Q: The target is an IPExxxVDY family protein from unclassified Bacteroidota.

Target sequence: MPRKHTLAYVSQEEYRVIAIISSLKDYRFTFFLNQVLGIDLIHYDDIAYARSGDVMCTYSWFCFHDAQLHTNYYLISNKHSGGALLATVKEADYLLLIKNLTDPDRVKQLVSDIRTITNVVTAFEVQPQSVKDMNALLDTNENHEMEQLMKK

Starting minibinder: DEKEEYLLTLLSTYEKRNERYEKEYEELIAAGKFKDAKKIMKELRVSMKRYKLIKEILKEYLKEQ

This is the structural model for those sequences.
């Protein structure tokens, strides 16, 4: 058993992350993603994020709450002229964050389904603990979610 | 009502997260790992603030219903 050198963050354990490479623009990609996954991602305000020492950039942000499975989906664009949201996976155009996914086999199913979209080059699961800045992104995402819930 | 269910799901998520952080804190204290326990307490405080905010959002939403 490998020995931990840092604290495990509970919030990282609540999320599964899928990186997606696709040339589709966000509203078109989201349309096909919704159909293939049977979800209803809706566009909210862009999320603002700055990597350490970098200029603040905004990225498109879509959200869907699955009431039956108690699962949240967040689709966030990863690319901006000012730099990728997650530099570790800078090749990805989109990140799909999934909170409270209870079925461990579901992620493999989601990745497989996303790969069937014609203009998707590939998709793969990213382990949150292997990504520098994942905690900062998840924290920013949760603050942004709260802001969107307060607005209406 | 989808928004009420969403807010209730968030409350449940943060409640479970808070319980896990509390248990981890107690285990770290018992093990004498006080620097690690301090880091967990910082995360717990953030999570508790979010829980309180969601409760207020839910309370306001239910008043409008």
């Amino acid at each position: 058993m490998p020995r931990k050198h840092t604290l495990a963050y509970v919030s990282q354990e609540e999320y599964r992350v899928i990186a997606i490479i696709s040339s589709l623009k966000d509203y078109r990609f989201t349309f096909f993603l919704n159909q293939v996954l049977g979800i209803d991602l809706i566009h909210y305000d862009d999320i603002a994020y700055a990597r350490s020492g970098d200029v603040m950039c905004t990225y498109s942000w879509f959200c869907f709450h699955d009431a039956q499975l108690h699962t949240n989906y967040y689709l966030i664009s990863n690319k901006h002229s000012g730099g990728a949201l997650l530099a570790t996976v800078k090749e990805a155009d989109y990140l799909l964050l999934i909170k409270n996914l209870t079925d461990p086999d579901r992620v493999k199913q989601l990745v497989s389904d996303i790969r069937t979209i014609t203009n998707v080059v590939t998709a793969f699961e990213v382990q949150p603990q292997s990504v520098k800045d994942m905690n900062a992104l998840l924290d920013t995402n949760e603050n942004h979610e709260m802001e969107q819930l307060m607005k209406k | 009502d989808e928004k009420e269910e969403y807010l209730l799901t968030l409350l449940s998520t943060y409640e479970k997260r808070n319980e896990r952080y509390e248990k981890e804190y107690e285990e770290l204290i018992a093990a004498g790992k006080f620097k690690d326990a301090k880091k967990i307490m910082k995360e717990l405080r953030v999570s508790m603030k979010r829980y309180k905010l969601i409760k207020e959002i839910l309370k306001e939403y239910l008043k409008e219903q």

A: The structures and binding effects discussed here are all computed, not measured.

Q: Does changing the binder's Tyr14 to Arg, Glu24 to Trp and Ile54 to Trp compromise binding?

A: Yes, severely, according to the prediction, which finds no reliable bound arrangement. Tyr14 originally hydrogen bonds to target Glu142 and, like Ile54, rests against target Met146, while Glu24 is peripheral. Disturbing the packing around Met146 may be the cost. The starting design remains the baseline, which only an improvement replaces.

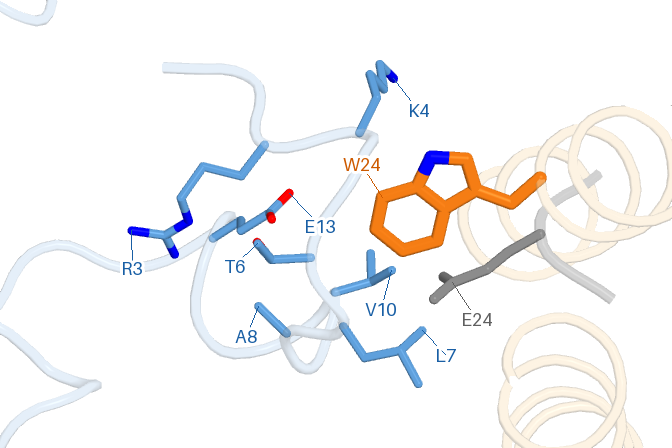
Glu24 to Trp, with the old side chain gray, the new one orange, and target residues including Leu7, Ala8 and Val10 blue. Throughout, dashed lines are the polar contacts of just the one model drawn; the text goes by what most predictions agree on, which may be fewer bonds.

Q: Do Glu5 to Lys, Thr13 to Tyr and Tyr14 to Arg make this a better binder?

A: No, a far worse one in the model, with no dependable placement. The original residues hydrogen bond to the target: Glu5 to His65 and His70, Thr13 to Asn100, and Tyr14 to Glu142. Any of the substitutions could be responsible.

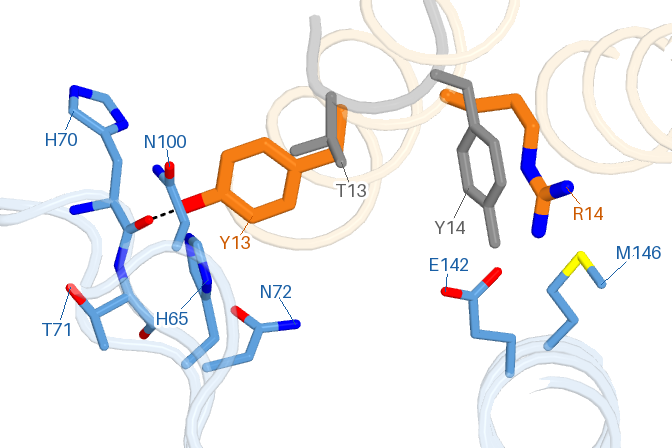
Thr13 to Tyr and Tyr14 to Arg, with target Asn100, Glu142 and Met146.

Q: Should the combination of Tyr6 to Glu, Leu28 to Val and Glu43 to Gly be avoided?

A: Yes, predicted binding drops sharply, leaving the complex uncertain. Tyr6 lies among target His65, Asn72, Glu145 and Leu149, hydrogen bonding to Asn72 and Glu145. Glutamate lacks the ring and may repel Glu145. Glycine also removes the side chain that meets target Tyr9, whereas Leu28 has little contact to lose.

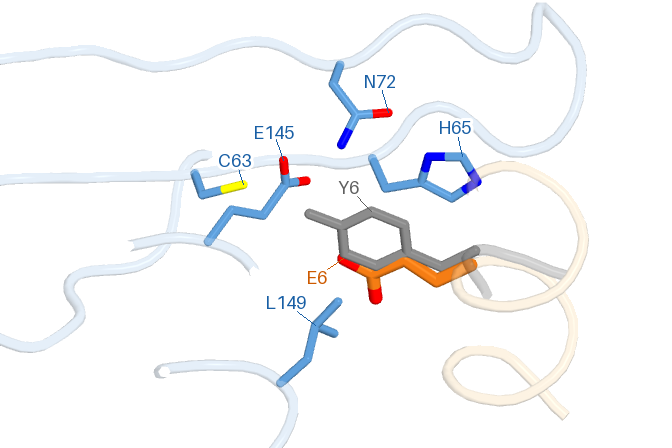
Tyr6 to Glu, with target His65, Asn72, Glu145 and Leu149.

Q: Do Tyr6 to Thr and Lys39 to Phe strengthen or weaken the complex?

A: They greatly weaken the modelled complex, and no clear pose emerges. Threonine is probably too short to fill the tyrosine's site, though replacing Lys39, which leans on target Leu7, may contribute.

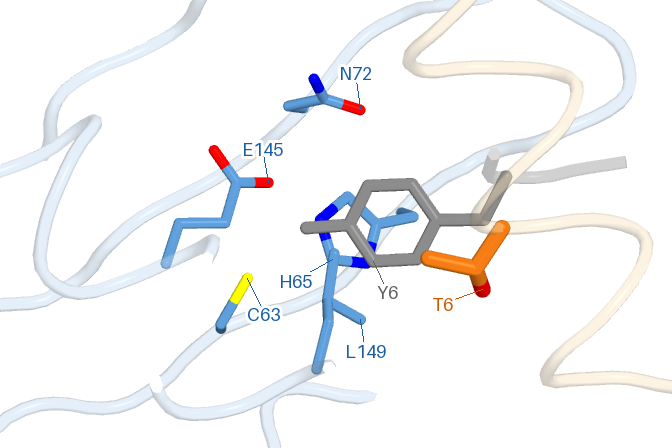
Tyr6 to Thr, with target His65, Asn72 and Glu145.

Q: Would a variant with Glu5 to Ile, Leu10 to Asn and Arg50 to Leu bind better or worse than the baseline?

A: Far worse, by prediction, with no trustworthy pose. Arg50 forms salt bridges with target Asp139 and Glu142 and hydrogen bonds to Asn143. Leucine can do neither, nor can isoleucine keep Glu5's bonds to the target histidines. Leu10 only grazes the target.

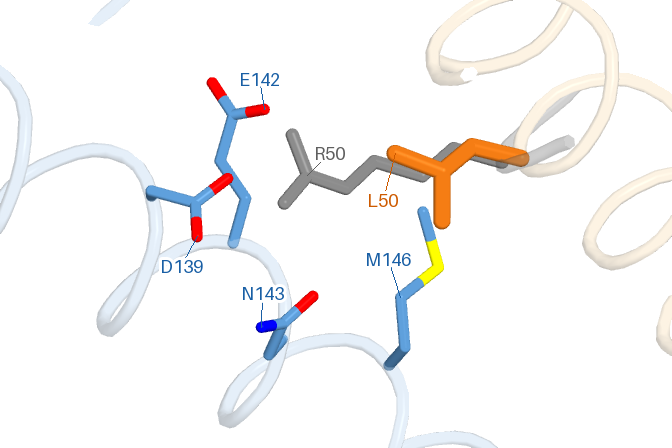
Arg50 to Leu, laid onto the earlier design's pose, with target Asp139, Glu142 and Asn143.

Q: Do Thr13 to Asp, Tyr14 to Arg and Glu43 to Tyr compromise binding?

A: Yes, predicted binding falls. Asp13 keeps the bond to target Asn100 and pairs with Lys99, and Tyr43 still meets target Tyr9. Arg14 gives up target Met146 and forms a salt bridge with Glu142, while binder Arg50 loses its own bridge there. The arginines may be competing for that acid.

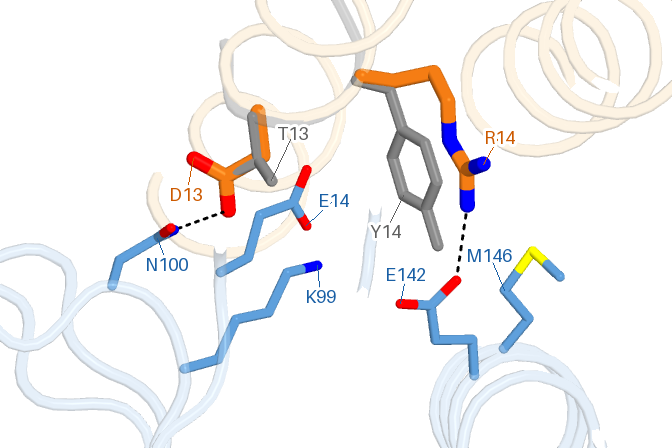
Thr13 to Asp and Tyr14 to Arg, with target Lys99, Asn100 and Glu142.

Q: Do Glu5 to Asp and Leu53 to Ile make a better binder?

A: Yes, the model says so, and this variant becomes the baseline. Asp5 keeps the hydrogen bonds to target His65 and His70, perhaps with less flexibility to surrender on binding. Ile53 holds target Met146 but leaves Met150, and binder Leu10 settles against target Glu145. Neither substitution can be credited alone.

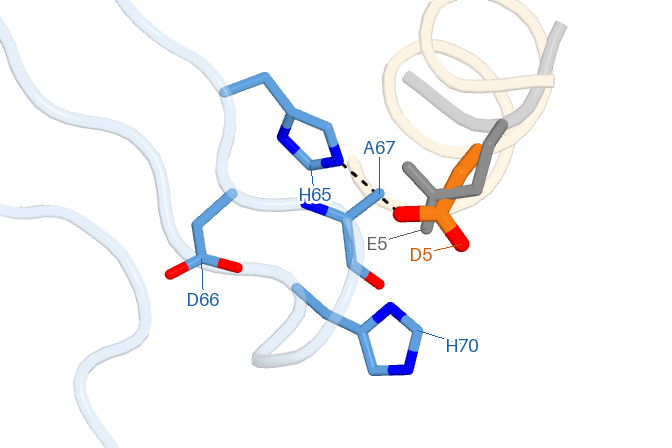
Glu5 to Asp, with target His65, Ala67 and His70.

Q: Should Arg20 to Lys, Lys33 to Asn and Ile54 to Val be avoided?

A: No, together they boost predicted binding and are carried forward. Lys20 stays against target Val10 but loses the salt bridge to Glu13, Asn33 just reaches target His5, and Val54 retains target Met146. That hardly explains the gain, which may arise elsewhere: binder Glu24 now bonds to the backbone of target Ala8, and binder Leu28 meets target His5.

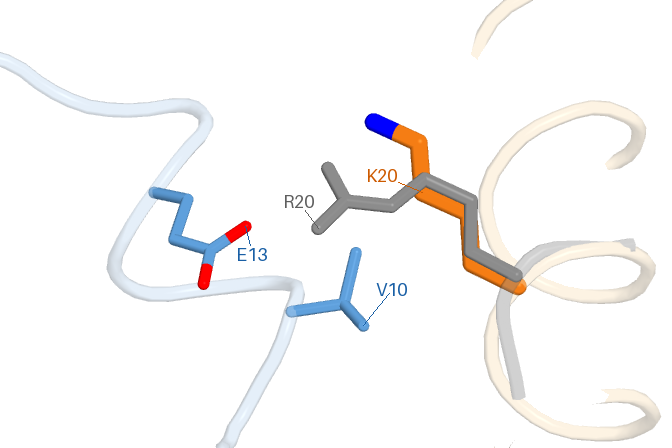
Arg20 to Lys, with target Val10 and Glu13.

Q: Do Lys20 to Arg, Glu24 to His and Arg50 to Lys strengthen or weaken the complex?

A: Neither, as computed, so the baseline stands. Arg20 regains target Glu13, while His24 loses the bond to target Ala8. Lys50 drops target Asn143 but still bridges Asp139 and Glu142, suggesting that positive charge is the main need there.

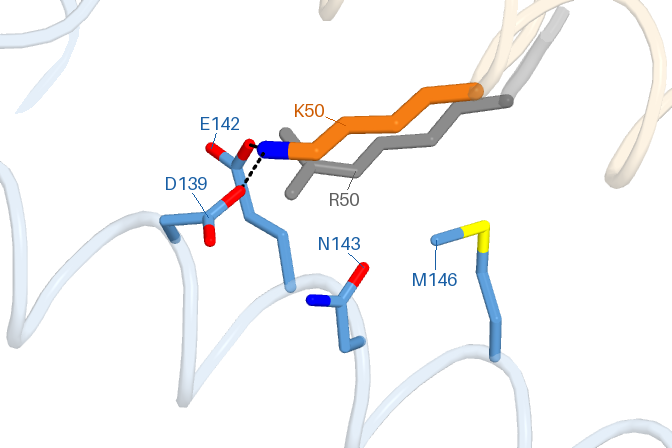
Arg50 to Lys, with target Asp139, Glu142 and Asn143.

Q: Would Thr9 to Ser, Leu10 to Tyr and Tyr14 to Ile give better or worse binding?

A: Worse than the baseline, in the prediction. Ser9 keeps target His70 but loses His65. Tyr10 lies along target Glu145, Met146 and Leu149 and takes over the hydrogen bond to Glu142, which binder Ile14 scarcely reaches. The relocated tyrosine apparently fails to offset the losses.

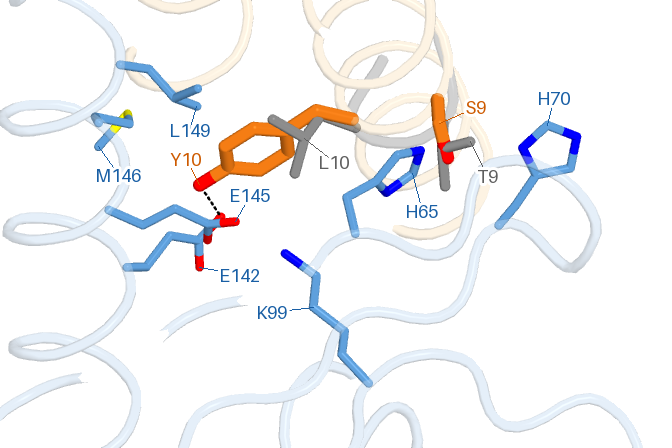
Leu10 to Tyr and Thr9 to Ser, with target His65, His70, Glu142 and Glu145.

Q: Do Tyr14 to Phe, Arg17 to Ile and Glu24 to Tyr compromise binding?

A: Yes, heavily in the model, which cannot place the binder reliably. Arg17 bridges target Glu14 and Glu142, which isoleucine cannot do, and phenylalanine lacks the hydroxyl that bonds to Glu142. Those acids are probably left short of partners. Glu24's bond to target Ala8 is also at risk.

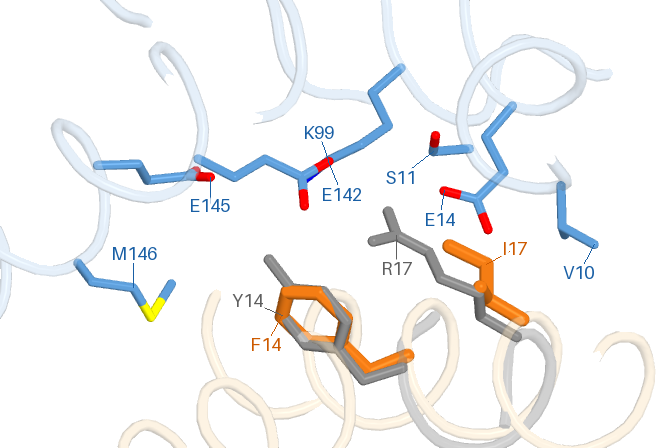
Arg17 to Ile and Tyr14 to Phe, laid onto the earlier design's pose, with target Glu14 and Glu142.

Q: Do Asp5 to Glu, Arg17 to Leu and Lys20 to Leu improve the binder?

A: No, it is predicted to be far worse, with no settled pose. Glu5 already supports a complex in the starting design, so suspicion falls on the leucines. They might still touch target Val10, as the old residues do, but remove positive charge beside an acidic surface.

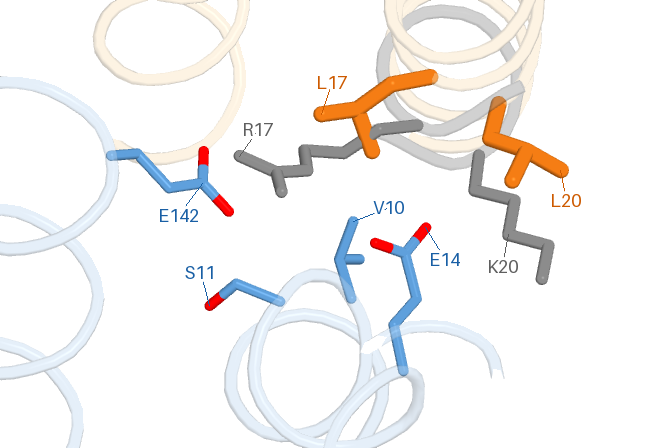
Arg17 to Leu and Lys20 to Leu, with target Val10, Glu14 and Glu142.

Q: Should Tyr6 to Gln with Thr13 to Tyr and Glu27 to Ala be avoided?

A: Yes, computed binding drops steeply. Gln6 keeps target His65 and Leu149 but loses Asn72 and the bond to Glu145. Tyr13 trades the bond to target Asn100 for one to the His70 backbone. Glu27 is marginal, so the other substitutions seem likelier causes.

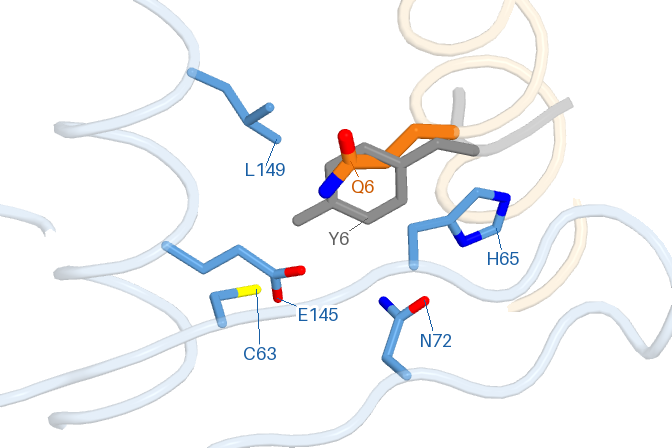
Tyr6 to Gln, with target His65, Asn72, Glu145 and Leu149.

Q: Do Asp5 to Leu and Tyr6 to Glu strengthen or weaken the complex?

A: They are expected to weaken it greatly. Leu5 forfeits the hydrogen bonds to target His65 and His70. Glu6 finds a salt bridge with target Lys152 but sits close to Glu145, replacing a hydrogen bond with likely repulsion.

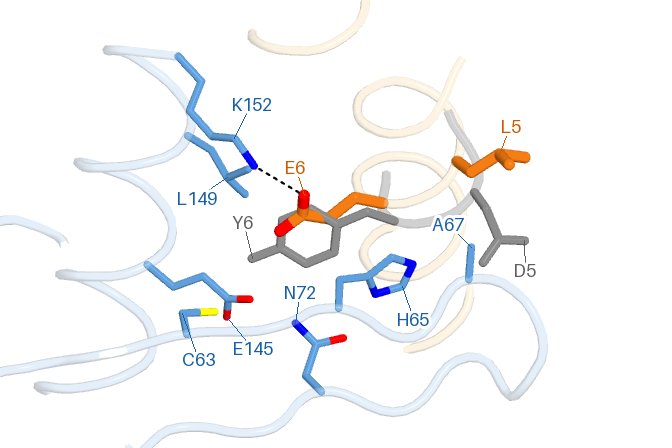
Tyr6 to Glu and Asp5 to Leu, with target His65, Glu145 and Lys152.

Q: Would a variant with Leu7 to Met, Tyr21 to Phe and Glu43 to Gln bind better or worse?

A: Far worse, as modelled. Tyr21 rests on target Val10 and hydrogen bonds to its backbone, whereas Phe21 makes no lasting contact, suggesting that the hydroxyl anchors the ring. Met7 also loosens from target Leu149, while Gln43 retains target Tyr9.

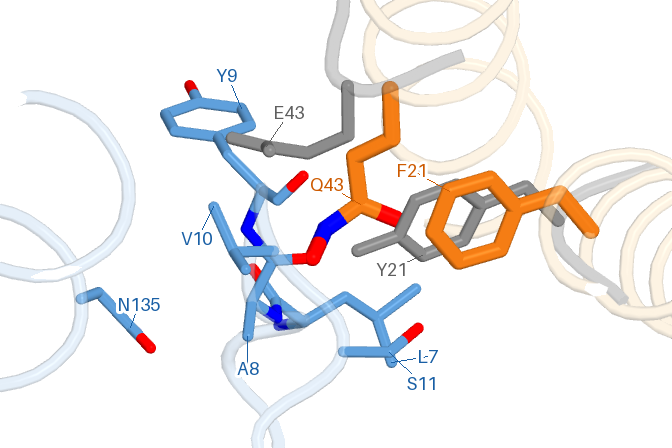
Tyr21 to Phe and Glu43 to Gln, with target Tyr9 and Val10.

Q: Do Glu2 to Gln, Tyr6 to Leu and Glu27 to Lys compromise binding?

A: Yes, predicted binding is weaker. Leu6 holds target His65 but loses Asn72, Glu145 and Leu149, so hydrophobicity alone seems insufficient here. Gln2 eases off target Ala67, and Lys27 has no stable partner.

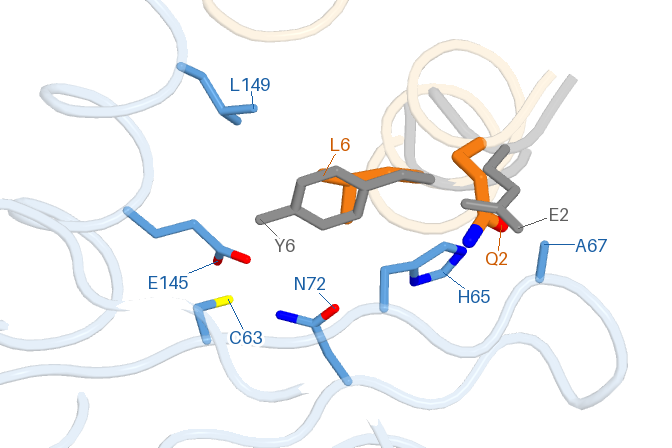
Tyr6 to Leu and Glu2 to Gln, with target His65, Ala67 and Glu145.

Q: Do Glu24 to Gln, Ile40 to Thr and Ile57 to Ser make a better binder?

A: Yes, they do in the prediction, giving a new baseline. Gln24 keeps the backbone bond to target Ala8 and now lies against target Leu7. Thr40 and Ser57 largely let go of target Leu7 and Leu149, respectively. Packing gained elsewhere may outweigh that, as binder Leu10, Tyr14 and Leu28 meet target Glu145, Met146 and Thr6.

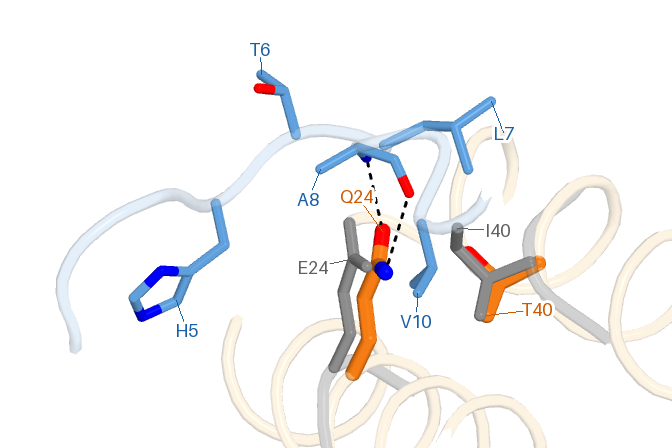
Glu24 to Gln and Ile40 to Thr, with target Thr6, Leu7 and Ala8.

Q: Should Tyr14 to Lys with Tyr21 to Phe and Glu27 to Tyr be avoided?

A: Yes, modelled binding falls sharply, without a credible pose. The variant removes the hydroxyls that bond to target Glu142 and the Val10 backbone. That probably matters more than replacing Glu27, which merely brushes target His5.

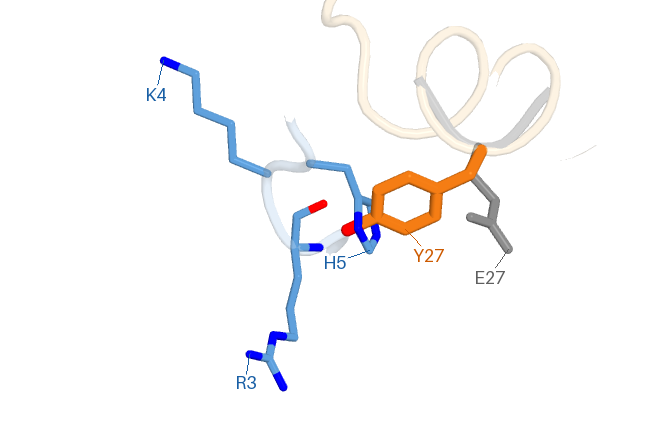
Glu27 to Tyr, laid onto the earlier design's pose, with target Arg3, Lys4 and His5.

Q: Do Ala30 to Trp, Asn33 to Ser and Lys39 to Met strengthen or weaken the complex?

A: Neither, by prediction, so they are not kept. Trp30, like the alanine, has no steady contact. Ser33 preserves the hydrogen bond to the backbone of target His5, and Met39 rests on target Leu7 as lysine does.

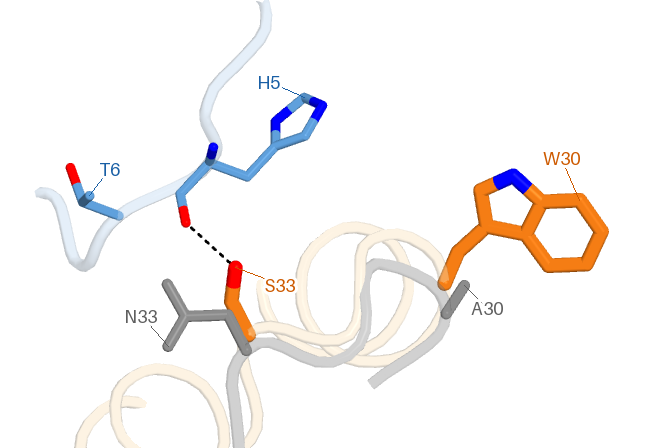
Asn33 to Ser and Ala30 to Trp, with target His5 and Thr6.

Q: Which design is best overall?

A: The one combining Glu5 to Asp, Arg20 to Lys, Glu24 to Gln, Lys33 to Asn, Ile40 to Thr, Leu53 to Ile, Ile54 to Val and Ile57 to Ser. It is predicted to bind far better than the start, with a confidently modelled interface.

Final sequence: DEKEDYLLTLLSTYEKRNEKYEKQYEELIAAGNFKDAKKTMKELRVSMKRYKIVKESLKEYLKEQ

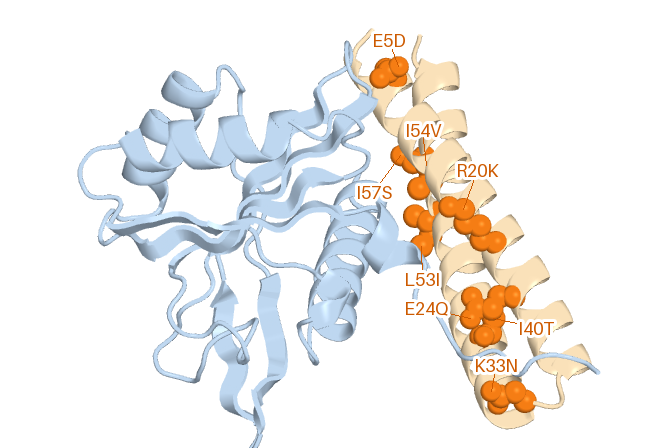
The final complex, with the target pale blue, the binder pale orange and side chains that differ from the start as orange spheres.

Q: What does this target want from a binder?

A: Since substitutions come in groups, individual preferences are inferences. The predictions favor tyrosines at binder positions 6, 14 and 21, combining ring packing with hydrogen bonds to target Glu145, Glu142 and the Val10 backbone. They also favor positive charge facing target Glu14, Asp139 and Glu142, supplied by binder Arg17 and by arginine or lysine at 50.

Around these, they favor an acid at binder position 5 for target His65 and His70, a side chain at 24 that bonds to the target Ala8 backbone, and modest hydrophobic residues at 53 and 54 against target Met146. Binder positions 30, 33 and 39 appear tolerant. The predictions argue against replacing those tyrosines, especially with an acid at 6, and against hydrophobic residues at 5, 17 or 50.